# Side-chain swaps in a minibinder against an archaeal TrmB domain protein

The target was an archaeal transcription regulator TrmB C-terminal domain-containing protein.

Target sequence: MVLPAKIFEIKEESNFGLIAQKLKDFHEEENYQTKEGKTITLATEILNLSLKENLISGIFSADFIQTNYYKRNLIELPTTEEAQFWLTRFENRNFLIVVAPSTARGVKKLLSSHVANRLSKIIFITPRVIVETKIPHETLKKLHESNPQATRLIWFDQVDLPGLEKLCLAGSGLVDTQLYLDYLAHGQIWYVVFEAQKRGLTMGITRNSVVTLFSKSTKEDLVNYIREDLLKLVE

Starting binder sequence: DDVYGFLFRFNKKKGRFDLVGIRRIKSSKSDDKDENMRRFLRKFRKELNKLKEAYGQDPDLLSMYNTLMSFIFYYLYLR

Computed backbone of the complex, before any changes:
């Protein structure tokens, strides 16, 4: 399965029991009036909420309006988008993990960011208590250098060479090559794809804490990897 | 296998990234640069397609993915 997960941090303290209580069976409706004057009810819901020893899991469901082209007309239709999420503790910090497809169909708004903002409002009444996280250049560099034979791809940005802005280094086992050293001298590591051999996983990790598994794995495997190995790397 | 570096520049007129260079460090015994590149690109295309959902998380990555896929198609099938 190939689905991205994004890691957010919860900046306010709260009891997980109270959080679960606020999220359980959450249901909110709003009405949308189409161009033809029809009223469509759009719901936001939290489904299948579970609390197990400082791990909250659930499904975030939200309805949206999509505009479709049909027989030379633009038609407004309701659609539902769903994302699984987890809240977890790590070293006195609280994190939100959202697994969602990347699509908001060219709206340039990620479903994962929508989930984080809505959960922040539901739990804490204000938006932006749940914020994006980073895994910085130096951490991604150390991750690669600790086992360079496992690395398949490295993406660099903030390139300081004339006429260049991004670089990609690719190959099987990116071991201490002159290209790596040249690119590192002129850019910042932004995305690394590697094999985690002990887990039998191939994965990608971005500076913005987006994690993608490419192997035959479950969402449970992905969440376990994040909790056990990645949260300690988050800035 | 050989190691490849891909060089990108933003094209303001198109609103997307162009591939402006490729670097190679030879690590294979084969002297046939074209066949080595074709072998690499067939494998690379498969790996890039596995990453497709991740690219939608970042417009710049998506742009560079599309540019790379166009180059790979050209190199393997049109060149």

All structures and binding effects described here were computed, and none was measured.

(1) This mutant carried p.Phe8Arg + p.Ile25Arg + p.Asp60Glu. On the binder's first strand, Phe8 had packed against target Trp155 and Lys166. Second-strand Ile25 had touched target Gln178 and Leu179, and second-helix Asp60 had formed a salt bridge with Lys166. These swaps were predicted to leave a far weaker binder. No reliable complex emerged, perhaps partly because arginine put a positive charge beside Lys166.

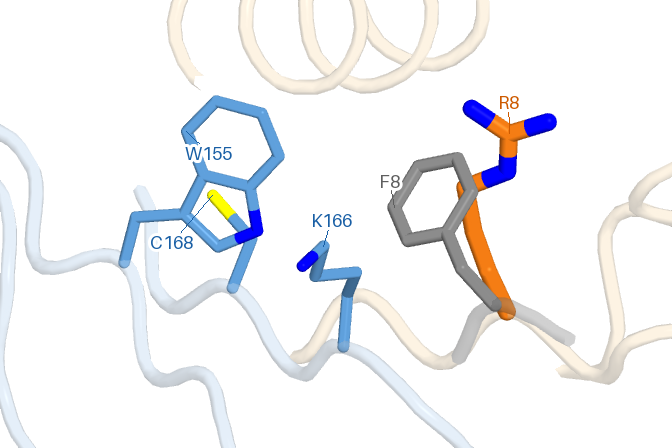
The p.Phe8Arg swap, with the old side chain gray, the new one orange, and target Trp155, Lys166 and Cys168 blue. These views use one predicted model apiece and draw its polar contacts as dashes; a bond that most other predictions lack is treated as absent in the text.

(2) In p.Asp2Glu + p.Phe40Leu + p.Phe44Asn, the original loop aspartate had grazed target Gly171. Both first-helix phenylalanines had covered target Ala170, with Phe44 also reaching Leu153. On computed evidence, the combination seemed to hurt binding severely. The binder could not be placed with confidence, possibly because the smaller side chains left this hydrophobic patch uncovered.

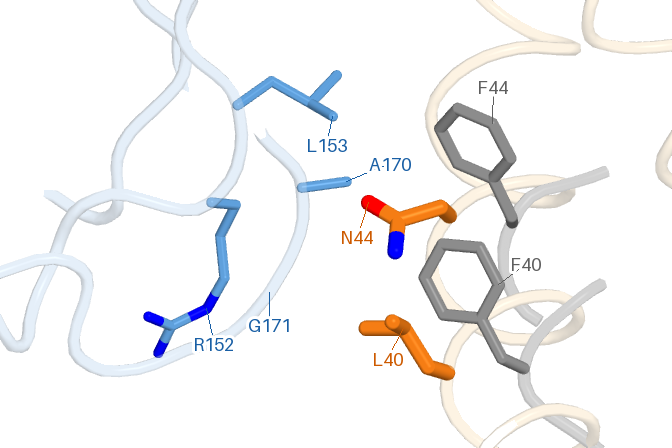
The p.Phe44Asn and p.Phe40Leu swaps beside target Arg152, Leu153, Ala170 and Gly171.

(3) The binder was changed by p.Tyr4Phe + p.Phe40Ser + p.Leu61Tyr. Its Tyr4 backbone and Phe40 side chain had met target Ala170, while second-helix Leu61 had nestled against target Trp155, Trp190 and Tyr191. What followed was a large predicted impairment. Binder Phe4 kept the backbone hydrogen bond, but Ser40 made no lasting contact and Tyr61 only brushed Trp155. Lost hydrophobic packing probably outweighed gains elsewhere.

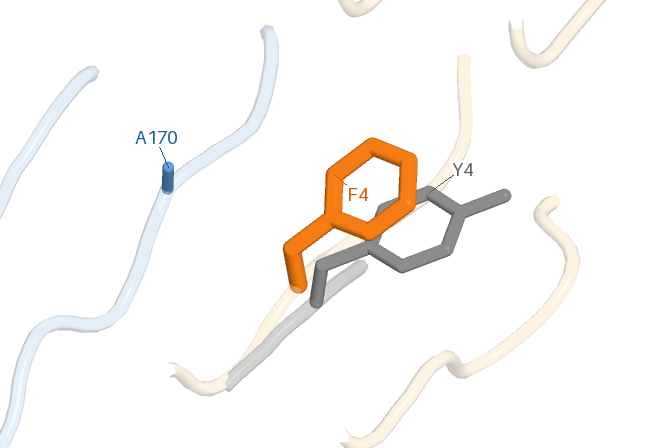
The p.Tyr4Phe swap beside target Ala170.

(4) The swap p.Asp58Glu lengthened a residue in the loop between the binder's helices that had rested on target Trp190. Swapping in glutamate was predicted to leave a roughly equal binder. Glu58 kept that packing and added a hydrogen bond to target Asn208, which may have done little more than replace bonds to water.

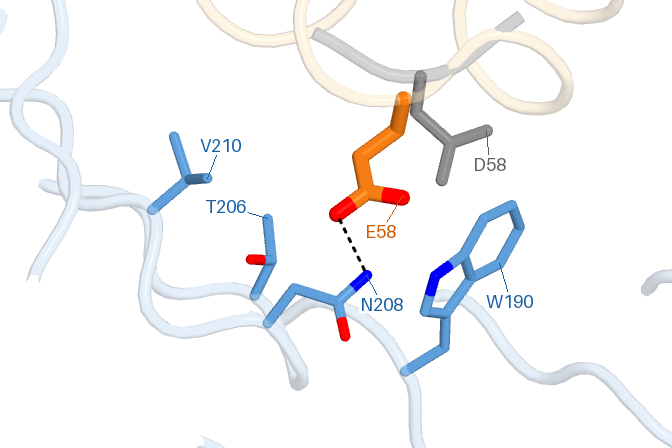
The p.Asp58Glu swap with target Trp190, Thr206, Asn208 and Val210.

(5) This mutant combined p.Phe6Leu + p.Phe8Tyr + p.Phe17Arg. Binder Phe6 had paired with the backbone of target Cys168, while Phe8 and second-strand Phe17 had both lain against target Lys166. In the prediction, these swaps seemed to hurt binding greatly. No dependable arrangement was found. Crowding by the added hydroxyl or repulsion between arginine and Lys166 could have contributed.

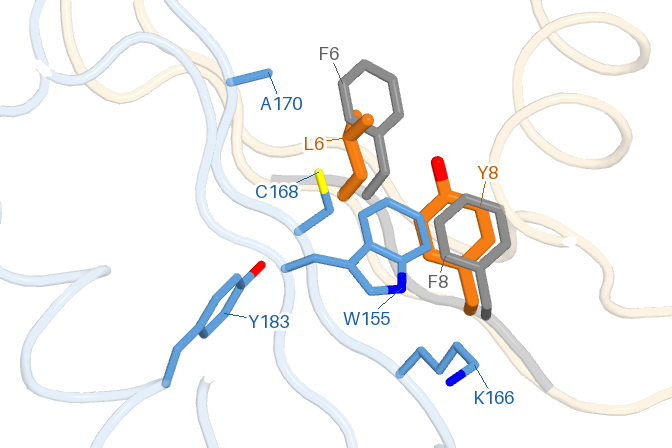
The p.Phe8Tyr and p.Phe6Leu swaps near target Trp155, Lys166, Cys168, Ala170 and Tyr183.

(6) The binder received p.Val3Trp + p.Phe44Tyr + p.Leu61Lys. First-strand Val3 had touched target Leu169 and Leu174, Phe44 target Leu153 and Ala170, and Leu61 the target's aromatic cluster of Trp155, Trp190 and Tyr191. The computed consequence was severe impairment, with no trustworthy complex. Tryptophan may have been too bulky, and burying lysine among aromatic rings may have been costly.

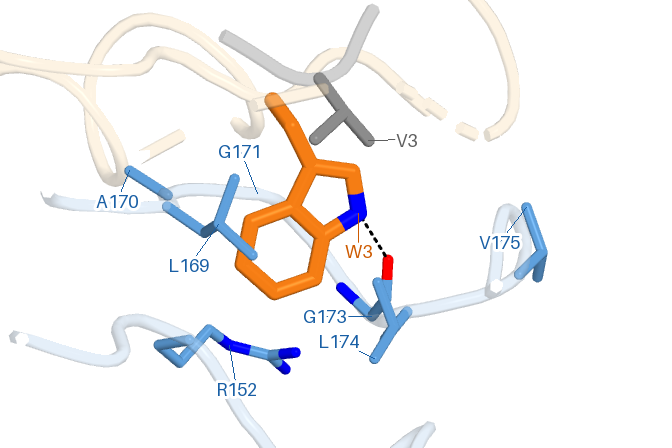
The p.Val3Trp swap near target Leu169, Ala170 and Leu174.

(7) In p.Val3Phe + p.Tyr4Ile + p.Phe17Glu, the old residues had respectively contacted target Leu169 and Leu174, the Ala170 backbone, and Lys166. Swapping in all three left a far weaker predicted binder. Its position on the target was uncertain, so no contact could explain the loss, although crowding at the start of the paired strand was plausible.

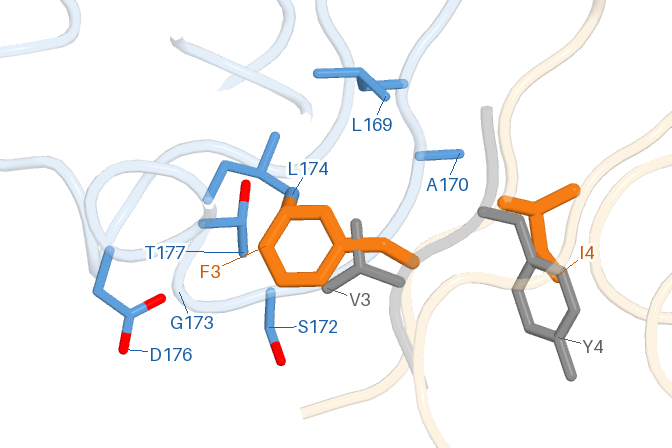
The p.Val3Phe and p.Tyr4Ile swaps near target Leu169, Ala170, Leu174 and Thr177.

(8) The swap p.Asp58Leu removed the charge from the binder loop residue lying on target Trp190. As modelled, it seemed about neutral for binding. Leu58 packed against both Trp190 and target Thr206. Together with mutant 4, this suggested a tolerant position where neither charge nor added hydrophobic surface mattered much.

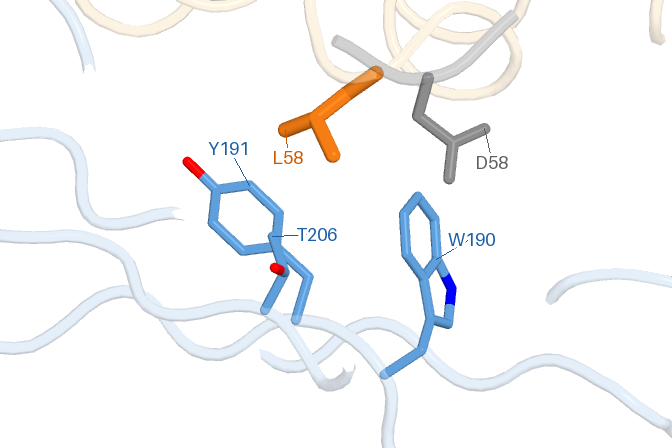
The p.Asp58Leu swap with target Trp190, Tyr191 and Thr206.

(9) The binder's first strand was changed by p.Arg9Asn, where arginine had touched target Gly163. No net effect on binding was predicted. Asn9 hydrogen-bonded to the Gly163 backbone and also reached target Leu164, but binder Leu7 and Gln57 lost contact with target Tyr183 and Pro4, respectively. Gains and losses may have cancelled. The starting design remained the running best.

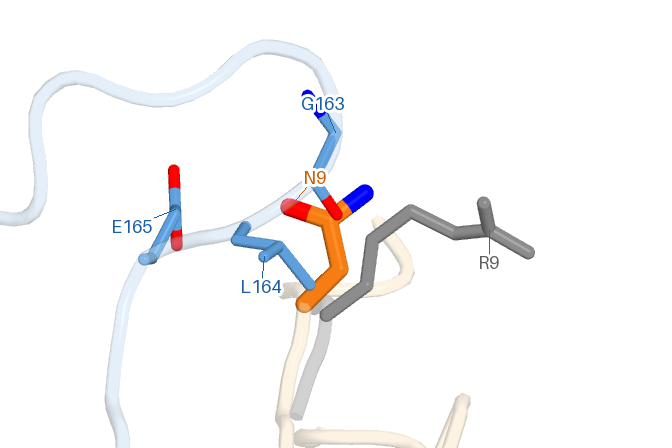
The p.Arg9Asn swap beside target Gly163, Leu164 and Glu165.

(10) This mutant carried p.Gly5Ser + p.Phe8Ile + p.Leu61Met. Binder Gly5 had lightly touched target Cys168, Leu169, Leu179 and Tyr183, while Phe8 and Leu61 had shared target Trp155. The swaps were expected to leave a much weaker binder. No convincing complex formed. Serine may have crowded the strand pairing, or the other swaps may have loosened packing around Trp155.

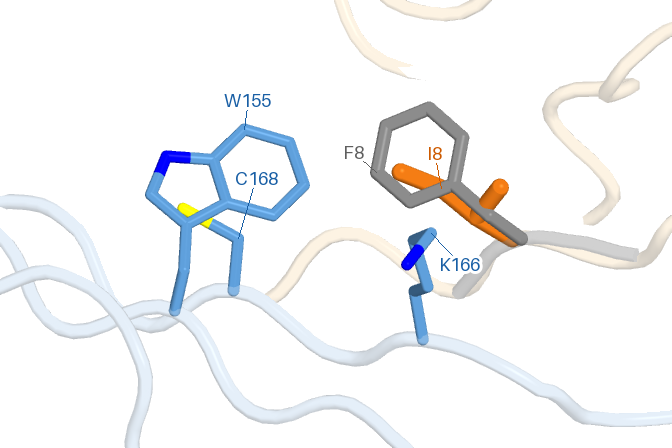
The p.Phe8Ile swap with target Trp155, Lys166 and Cys168.

(11) This mutant combined p.Phe6Tyr + p.Leu7Thr + p.Gln57Ala. Binder Phe6 had paired with target Cys168, and Leu7 had packed against target Leu164, Leu167 and Tyr183. First-helix Gln57 had touched target Pro4, Ser102 and Leu110. By computation, the set seemed to hurt binding badly. The binding geometry was unresolved, conceivably because shortening residues 7 and 57 removed support at separate sites.

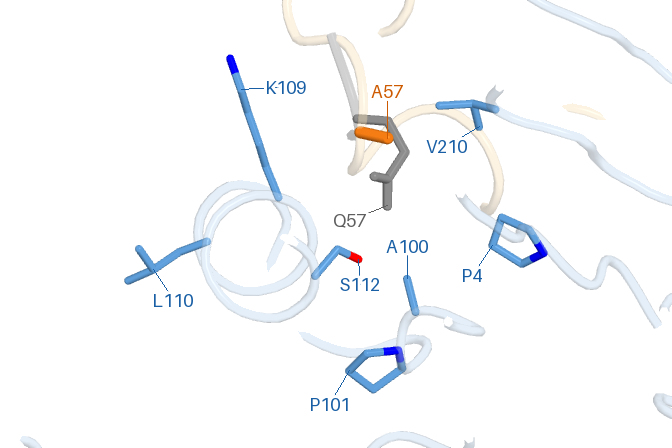
The p.Gln57Ala swap near target Pro4, Ala100, Leu110 and Val210.

(12) The binder was changed by p.Ser27Arg, at a loop serine with no persistent target contact. What followed for predicted binding was enhancement, and this mutant became the running best. Arg27 hydrogen-bonded to the backbone of target Gly173 and Val175, probably because its long side chain reached carbonyls that serine could not. Packing also shifted elsewhere, with binder Leu51 moving from target Val193 and Phe214 to Trp155 and Tyr191.

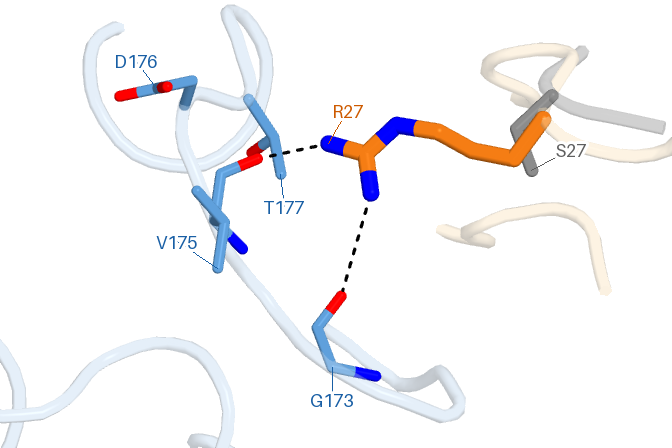
The p.Ser27Arg swap with target Gly173, Val175, Asp176 and Thr177.

(13) With Arg27 retained, p.Ile25Leu altered a binder residue that had touched target Thr177, Gln178 and Leu179. Swapping in leucine was predicted to leave about as good a binder, and it was not kept. Leu25 still met Thr177 and Leu179 but no longer Gln178, suggesting that the exact hydrophobic shape mattered little here.

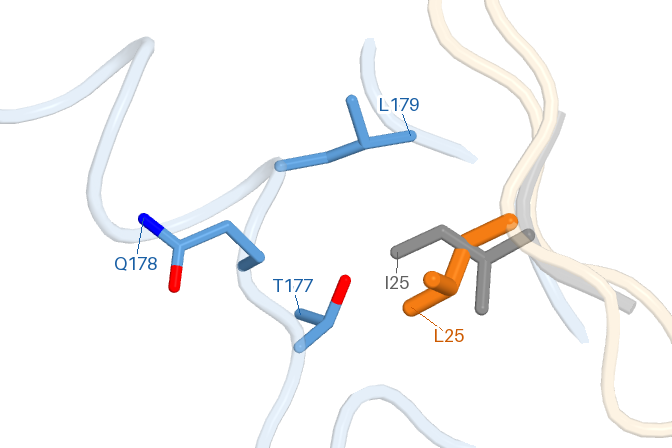
The p.Ile25Leu swap beside target Thr177, Gln178 and Leu179.

(14) This mutant added p.Ile25Glu + p.Lys50Leu + p.Leu51Gln to the running best. Binder Ile25 had lain along target Thr177 to Leu179. In the first helix, Lys50 had touched target Phe214, and Leu51 target Trp155 and Tyr191. The combination seemed to help modelled binding and was carried forward. Glu25 kept the packing and hydrogen-bonded to the backbone of Gln178 and Leu179, at the start of a target helix, where free amide groups typically welcome a carboxylate. Gln51 hydrogen-bonded to Tyr191 and packed against Phe214, which Leu50 only skimmed. The new bonds may have outweighed losses such as that between binder Arg27 and target Val175, but no swap was tested alone.

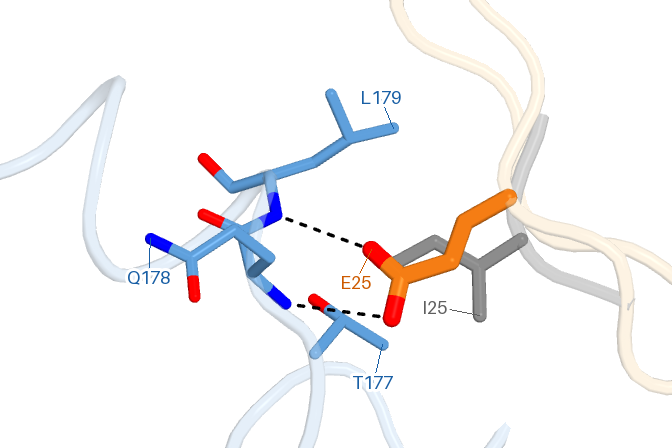
The p.Ile25Glu swap beside target Thr177, Gln178 and Leu179.

(15) The running best was changed by p.Val3Ile + p.Glu25Tyr + p.Gln51Leu. Binder Val3 had touched target Leu169, Leu174 and Thr177, while Glu25 had bonded to the target's Gln178 and Leu179 backbone, and Gln51 to its Tyr191. The predicted result was impairment, and the swaps were dropped. Ile3 kept the same partners, whereas Tyr25 and Leu51 offered packing without hydrogen bonds. Losing those bonds was the likeliest cause, despite a regained salt bridge between binder Asp60 and target Lys166.

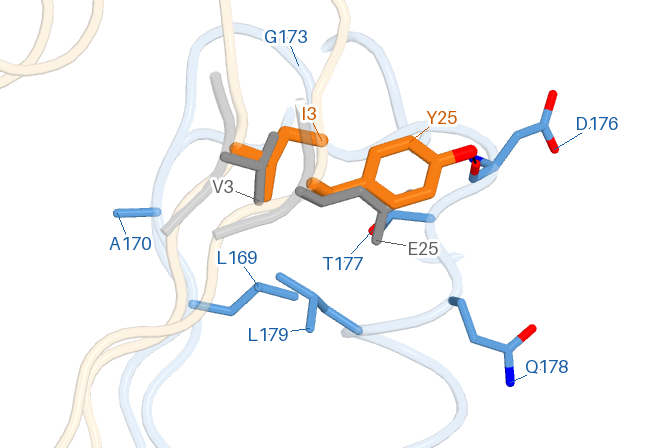
The p.Val3Ile and p.Glu25Tyr swaps near target Leu169, Thr177, Gln178 and Leu179.

The best design overall was mutant 14, which carried p.Ile25Glu + p.Ser27Arg + p.Lys50Leu + p.Leu51Gln. It was predicted to bind far better than the start, with a confidently modelled interface.

Final binder sequence: DDVYGFLFRFNKKKGRFDLVGIRREKRSKSDDKDENMRRFLRKFRKELNLQKEAYGQDPDLLSMYNTLMSFIFYYLYLR

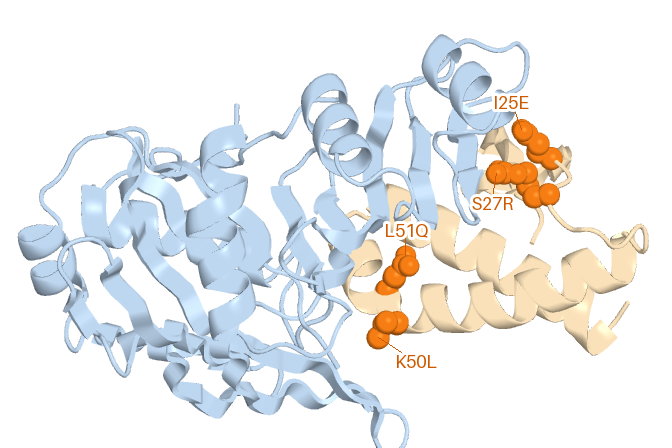
The final complex, with the target pale blue, the binder pale orange, and side chains differing from the start as orange spheres.

The predictions favored a binder whose first strand paired, through the backbone of residues 4, 6 and 8, with the target strand from Glu165 to Ala170. Hydrophobic side chains surrounded this pairing: aliphatic Val3 and Leu7 against target leucines, Phe8 and Phe17 against target Lys166, Phe40 and Phe44 over target Ala170, and Leu61, Met64 and Leu68 around target Trp155. Every mutant that introduced charge or markedly changed size in this core fared far worse, although each carried several swaps, so individual blame remained uncertain.

Around that core, the predictions favored polar side chains with a partner in reach: Glu25 at the start of the target helix, Gln51 at target Tyr191, and Arg27 near the target's Gly173 loop. Only Arg27 showed a predicted benefit on its own, though it was not among the steady contacts of the final model. Binder positions 9 and 58 tolerated the swaps tried without gaining from extra contacts. The predictions argued against disturbing the hydrophobic core, and against trading the hydrogen bonds at positions 25 and 51 for packing alone.